Variants of an antibody Fv against a DUF1922 domain-containing protein

Our starting design was an antibody Fv, modelled with its heavy-chain CDR-H3 loop lying against the helices of a DUF1922 domain-containing protein from Methanomicrobiales.

The target: MNSCTYYTYIVYLIIRCPGCLSFTYVDKYQKWKLCPVCSETINPGKVQVYLDVETPSEAEIITRQLQKYLKEKRKKDLDEEEIQQIREEYAGWVRSHPPV

The starting design: VH: QVQLVESGGGVVRPGRSLRLSCAASGFTFSKHEMNWVRQAPGKGLEWVAYIGDDGGSKYYRDSVKGRFTISRDDSKNTLYLQMNSLRTEDTAVYYCARNISGFLVKVLEIYVIDVWGLGTTVTVSS VL: DIVMTQSPLSLSVTPGEPASISCRSSQSVLNMFGAYDLDWYLQKPGHSPQLLIYLATFRYSGVPDRFSGSGSGTEYTLKISRVEAEDVGVYYCMQSLEFPFTFGQGTKLEIK

With each chain numbered sequentially, heavy-chain F103, L104, V107 and I110 rested on a surface that included target L66, Y69, I86, Y90 and W93. The loop's backbone hydrogen-bonded to target Q65 and E89, and heavy-chain E109 paired with target K68. Bear in mind that all structures and outcomes here came from computation, with nothing measured. Each round altered the running best, initially this design, and was judged against it.

Round 1. Due to heavy-chain I110K, the predicted interaction was severely undermined. The isoleucine had rested against target W93, whereas the lysine variant could not be placed reliably. A charged group was probably a poor substitute for a compact hydrocarbon beside that ring.

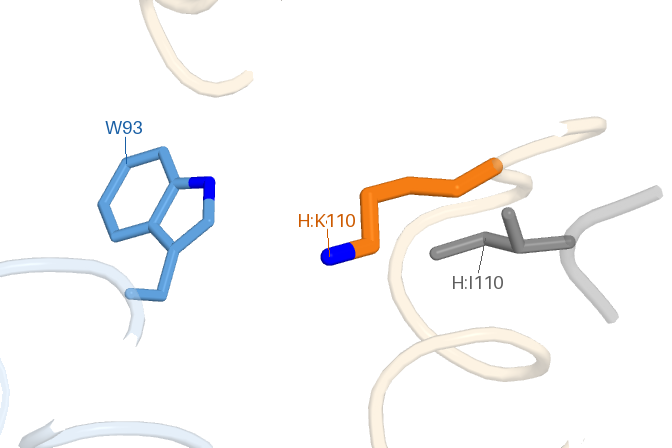
Heavy-chain I110K beside target W93, with the old side chain gray, the new one orange and the target blue. Here and below, any dashes link polar atoms that lie close in one sampled model; the discussion ignores those that don't recur across predictions.

Round 2. With light-chain M32W, the complex was expected to form less readily. The methionine had only grazed target R64, yet tryptophan left the binding arrangement uncertain. With so little contact to lose, the trouble may have been the rigid ring's bulk.

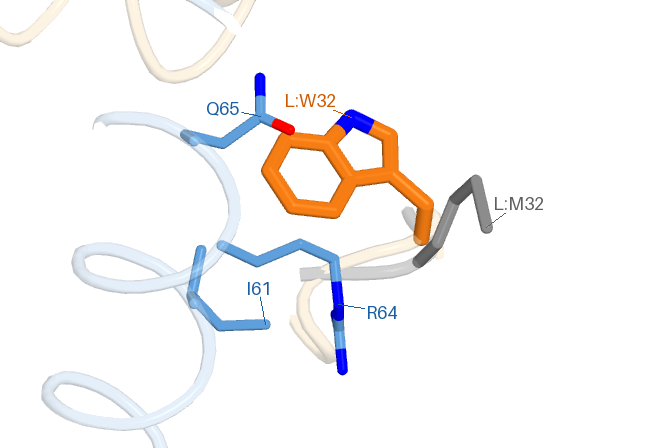
Light-chain M32W with target I61, R64 and Q65.

Round 3. Introducing heavy-chain F103R gave a steep decline in predicted binding. The phenylalanine had nestled among target L66, Y69, L78, E82, Q85 and I86, and with arginine no trustworthy complex emerged. Despite the glutamates nearby, this site seemed to call for a nonpolar side chain.

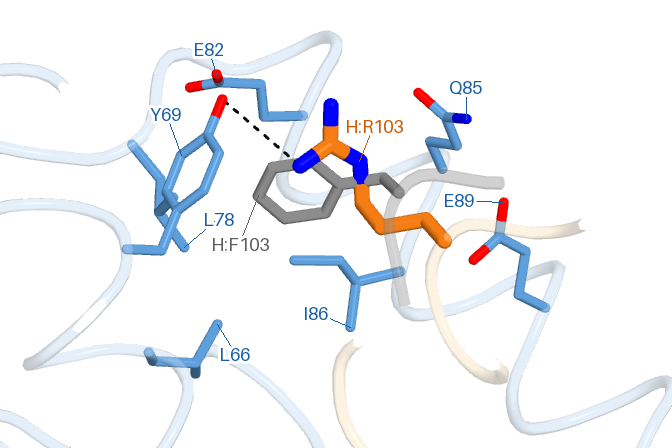
Heavy-chain F103R among target L66, Y69, L78, E82, Q85, I86 and E89.

Round 4. In the heavy-chain L104E variant, the modelled hold on the target was far weaker. Leucine had fitted against target I86, E89, Y90 and W93, while glutamate yielded no dependable placement. Burying a carboxylate there, close to another acid, was probably costly.

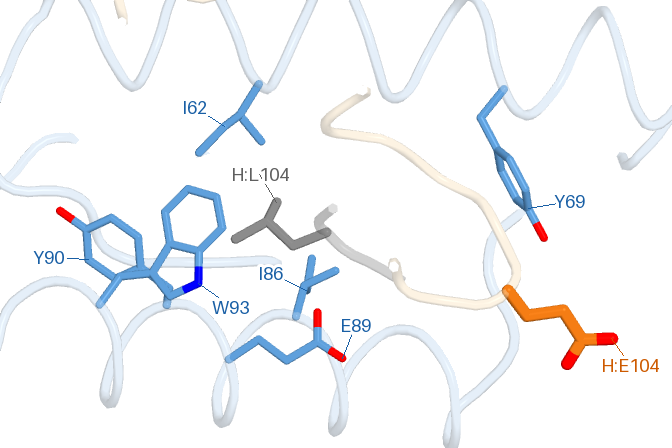
Heavy-chain L104E, overlaid on the earlier pose, with target I86, E89, Y90 and W93.

Round 5. Due to heavy-chain G52D, the predicted interaction was greatly reinforced, and this became the running best. Neither residue at this CDR-H2 position touched the target consistently, although light-chain Y54 gained a contact with target H97. The contacts did not explain so large a gain.

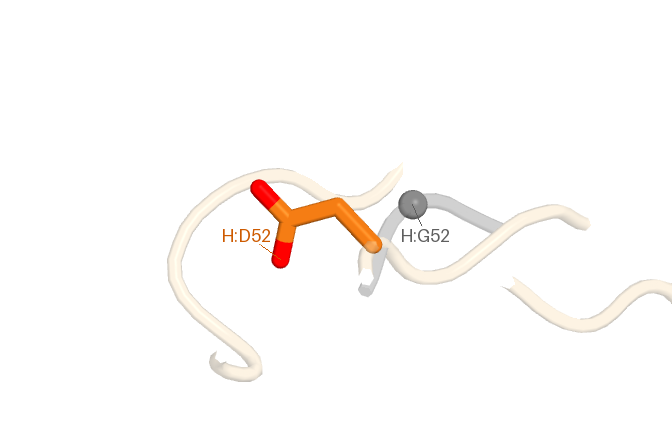
Heavy-chain G52D, with no target residue close enough to draw.

Round 6. Once the binder underwent heavy-chain V107Y, its complex was predicted to form far less readily. Valine had sat against target Q65 and L66, its backbone hydrogen-bonded to that glutamine. The tyrosine variant found no convincing fit, which suggested too little room for a ring.

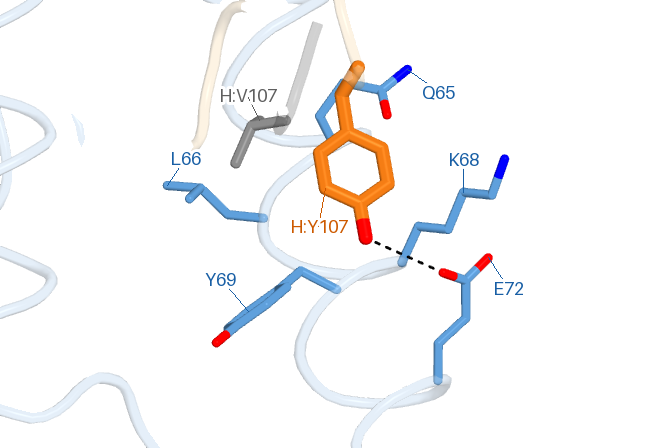
Heavy-chain V107Y with target Q65, L66, K68, Y69 and E72.

Round 7. With light-chain M32N, what we got was a decline in computed binding. In the running best, methionine now leaned on target I61 and Q65, while asparagine merely brushed those residues and R64. The shorter, polar side chain apparently could not supply the same packing.

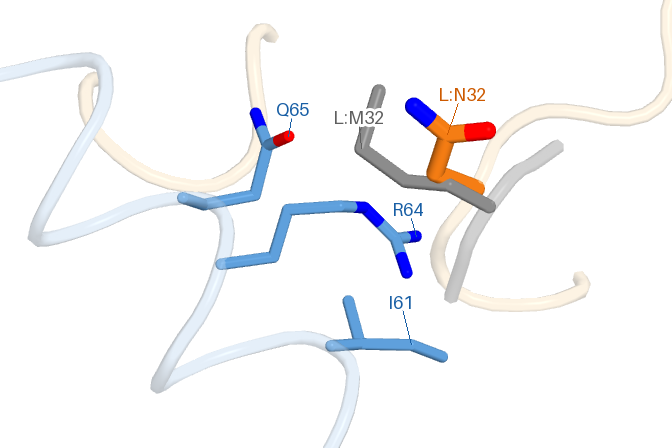
Light-chain M32N with target I61, R64 and Q65.

Round 8. In the variant combining heavy-chain E109Y and light-chain F58L, the predicted grip was much weaker. The glutamate had made a hydrogen bond to target Q65 and a salt bridge to K68, and the phenylalanine had lain against target H97. No reliable complex remained, and neither mutation could be blamed individually.

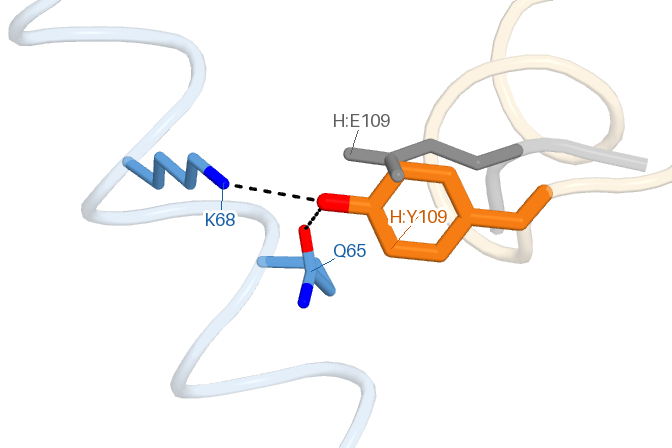
Heavy-chain E109Y with target Q65 and K68.

Round 9. Light-chain F33M reinforced the modelled interaction and was carried forward. Phenylalanine had touched target W93, whereas methionine settled against target E58 and I61. Its flexibility may have let CDR-L1 fit that helix more closely.

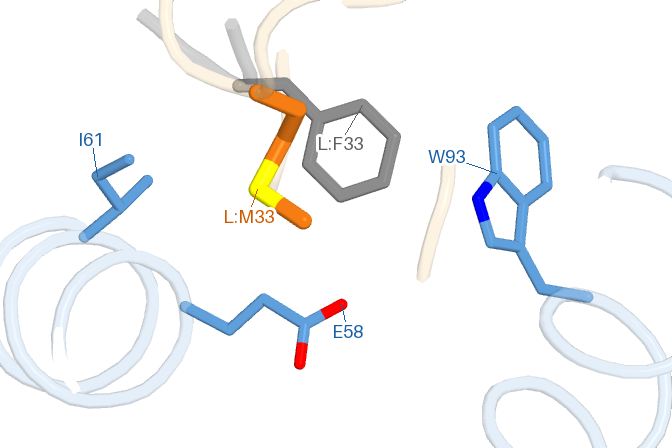
Light-chain F33M with target E58, I61 and W93.

Round 10. After heavy-chain F103L, the complex was expected to form more readily, giving a new running best. Leucine gave up target L66 and L78 but kept Y69, E82, Q85, I86 and the backbone hydrogen bond to E89. Meanwhile, heavy-chain D53 gained a salt bridge to target K73, and heavy-chain V107 reached target Y69. Perhaps a smaller, still nonpolar residue let the neighbouring loops seat better.

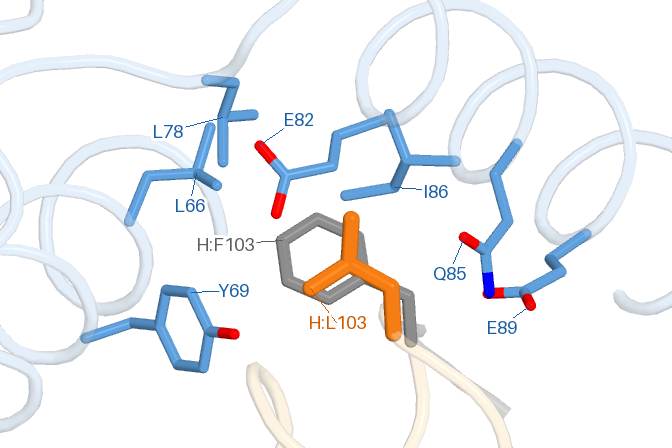
Heavy-chain F103L among target L66, Y69, L78, E82, Q85, I86 and E89.

Round 11. Introducing heavy-chain L103D brought a sharp drop in predicted binding. Leucine's packing against target Y69, E82, Q85 and I86 gave way to an uncertain placement. Both charges had now fared badly here, pointing to hydrophobic character as the requirement.

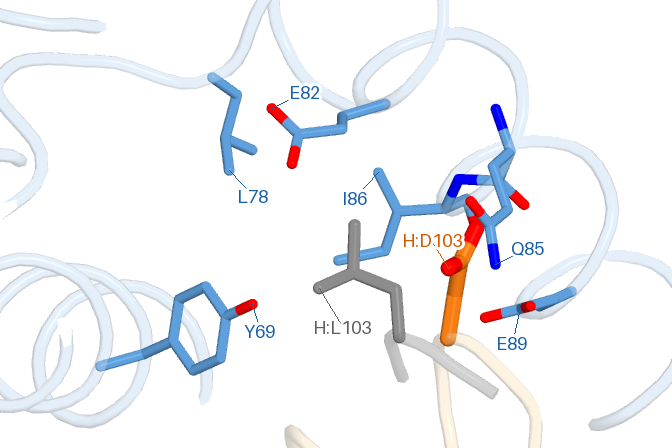
Heavy-chain L103D, overlaid on the earlier pose, with target Y69, E82, Q85, I86 and E89.

Round 12. In the variant with heavy-chain G102S and V105Y, the computed hold was stronger, and both mutations joined the running best. Glycine had only skimmed target Q85 and E89, whereas serine hydrogen-bonded to the latter. Valine had lacked a steady partner, whereas tyrosine met target W93, as did light-chain A35. Either the new hydrogen bond or the aromatic packing could have helped, and this round could not separate them.

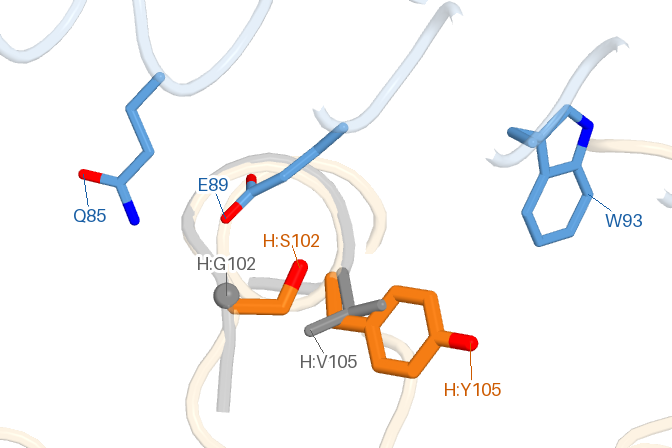
Heavy-chain G102S and V105Y with target Q85, E89 and W93.

Round 13. Heavy-chain I113L together with light-chain F58K left the predicted interaction essentially undisturbed, and neither was kept. The heavy-chain position had no lasting target contact before or after. Phenylalanine had touched target S96 and H97, while lysine kept only S96 and hydrogen-bonded to it, possibly an even trade.

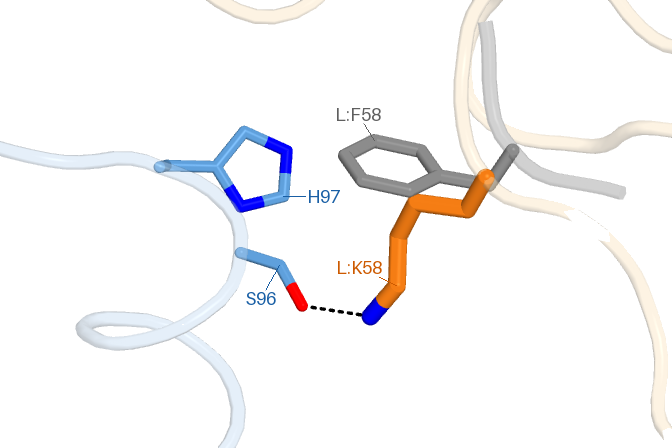
Light-chain F58K with target S96 and H97.

Round 14. When the binder underwent light-chain M33D, its complex was predicted to form less readily. Methionine by then spanned target E58, I61 and W93, and aspartate retained only I61. Heavy-chain Y105 and I110 also lost target W93, and heavy-chain E109 lost its hydrogen bond to target Q65. A short acid near target E58 may have unsettled the wider interface.

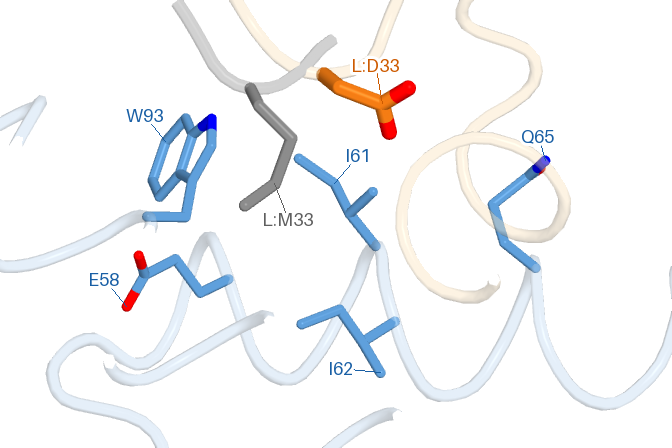
Light-chain M33D with target E58, I61, I62, Q65 and W93.

Round 15. With heavy-chain S102V, we got no real shift in modelled binding, so serine stayed. Valine replaced the hydrogen bond to target E89 with packing, and light-chain F58 picked up target P98. That side-chain hydrogen bond therefore looked replaceable.

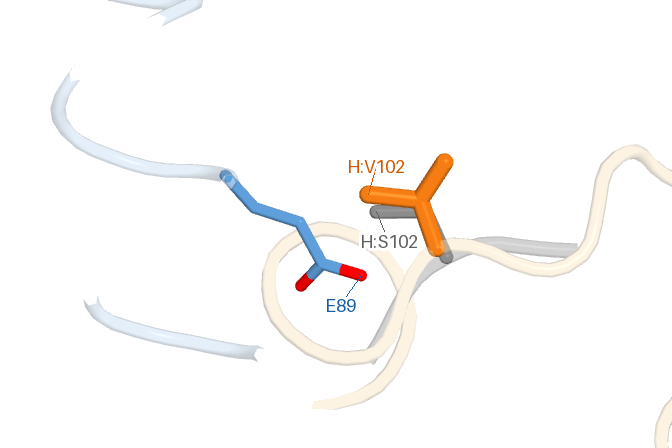
Heavy-chain S102V beside target E89.

Round 16. In the heavy-chain E109S variant, the predicted hold was about unchanged, and the running best stood. Glutamate had bonded to target Q65 and K68 but also sat near the like charge of target E72, while serine scarcely reached Q65. Heavy-chain I100, S102 and Y105 gained contacts at the target's tail, P99 and V100, and light-chain F58 lost target H97. Those gains and reduced repulsion may have offset the lost salt bridge.

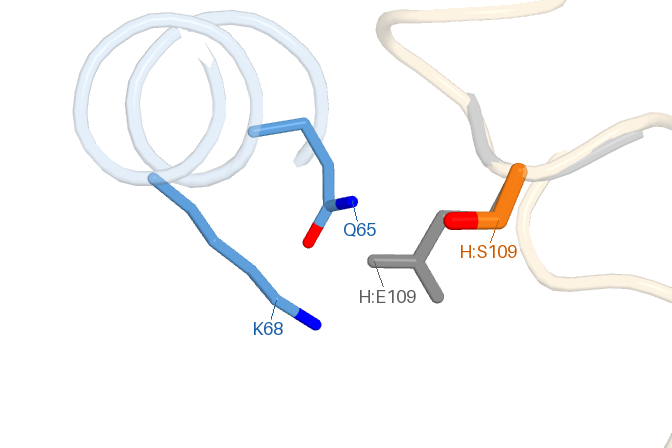
Heavy-chain E109S with target Q65 and K68.

Round 17. Due to heavy-chain L104D, the computed interaction was badly undermined. Leucine had still been lodged against target I86, E89, Y90 and W93, and aspartate gave no credible arrangement. As with glutamate, the likely cause was an acid in largely hydrophobic surroundings.

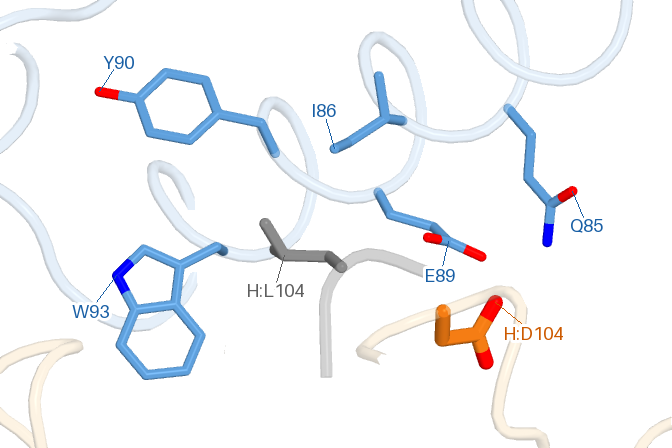
Heavy-chain L104D, overlaid on the earlier pose, with target I86, E89, Y90 and W93.

Round 18. With heavy-chain L108I, the complex was expected to form about as readily, and leucine was retained. It had lightly touched target I61, I62 and Q65, while isoleucine grazed just I62. Heavy-chain E109 no longer sat close to target E72, with no evident benefit. Side-chain branching seemed to matter little at so loose a contact.

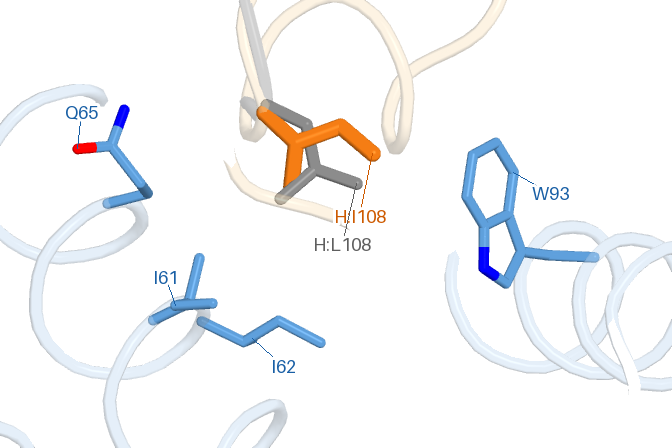
Heavy-chain L108I with target I61, I62, Q65 and W93.

The best design overall was thus the one from round 12, carrying heavy-chain G52D, G102S, F103L and V105Y with light-chain F33M. It was predicted to bind far better than the start.

Its sequence: VH: QVQLVESGGGVVRPGRSLRLSCAASGFTFSKHEMNWVRQAPGKGLEWVAYIDDDGGSKYYRDSVKGRFTISRDDSKNTLYLQMNSLRTEDTAVYYCARNISSLLYKVLEIYVIDVWGLGTTVTVSS VL: DIVMTQSPLSLSVTPGEPASISCRSSQSVLNMMGAYDLDWYLQKPGHSPQLLIYLATFRYSGVPDRFSGSGSGTEYTLKISRVEAEDVGVYYCMQSLEFPFTFGQGTKLEIK

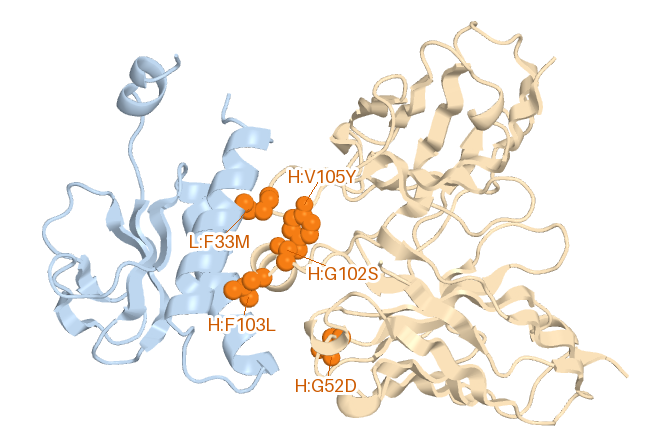
The whole final complex, with the target pale blue, the binder pale orange and side chains that differ from the start as orange spheres.

So what did this target want? Above all, the predictions favored a nonpolar CDR-H3 core: leucines at heavy-chain 103 and 104 around target I86, a compact valine at heavy-chain 107, and isoleucine at heavy-chain 110 against target W93, with backbone hydrogen bonds to target Q65 and E89. They also favored flexible methionines at light-chain 32 and 33 along target I61, and heavy-chain S102 and Y105 as a pair. Aspartate was strongly preferred to glycine at heavy-chain 52. In the final model it joined heavy-chain D53 and D54 in salt bridges to target K73, although that contact was not evident when the mutation first appeared.

The predictions tolerated valine at heavy-chain 102, isoleucine at 108 and serine at 109. What they advised against was charge in the nonpolar core, large rings at heavy-chain 107 or light-chain 32, short polar replacements for those light-chain methionines, and the combination of heavy-chain E109Y with light-chain F58L.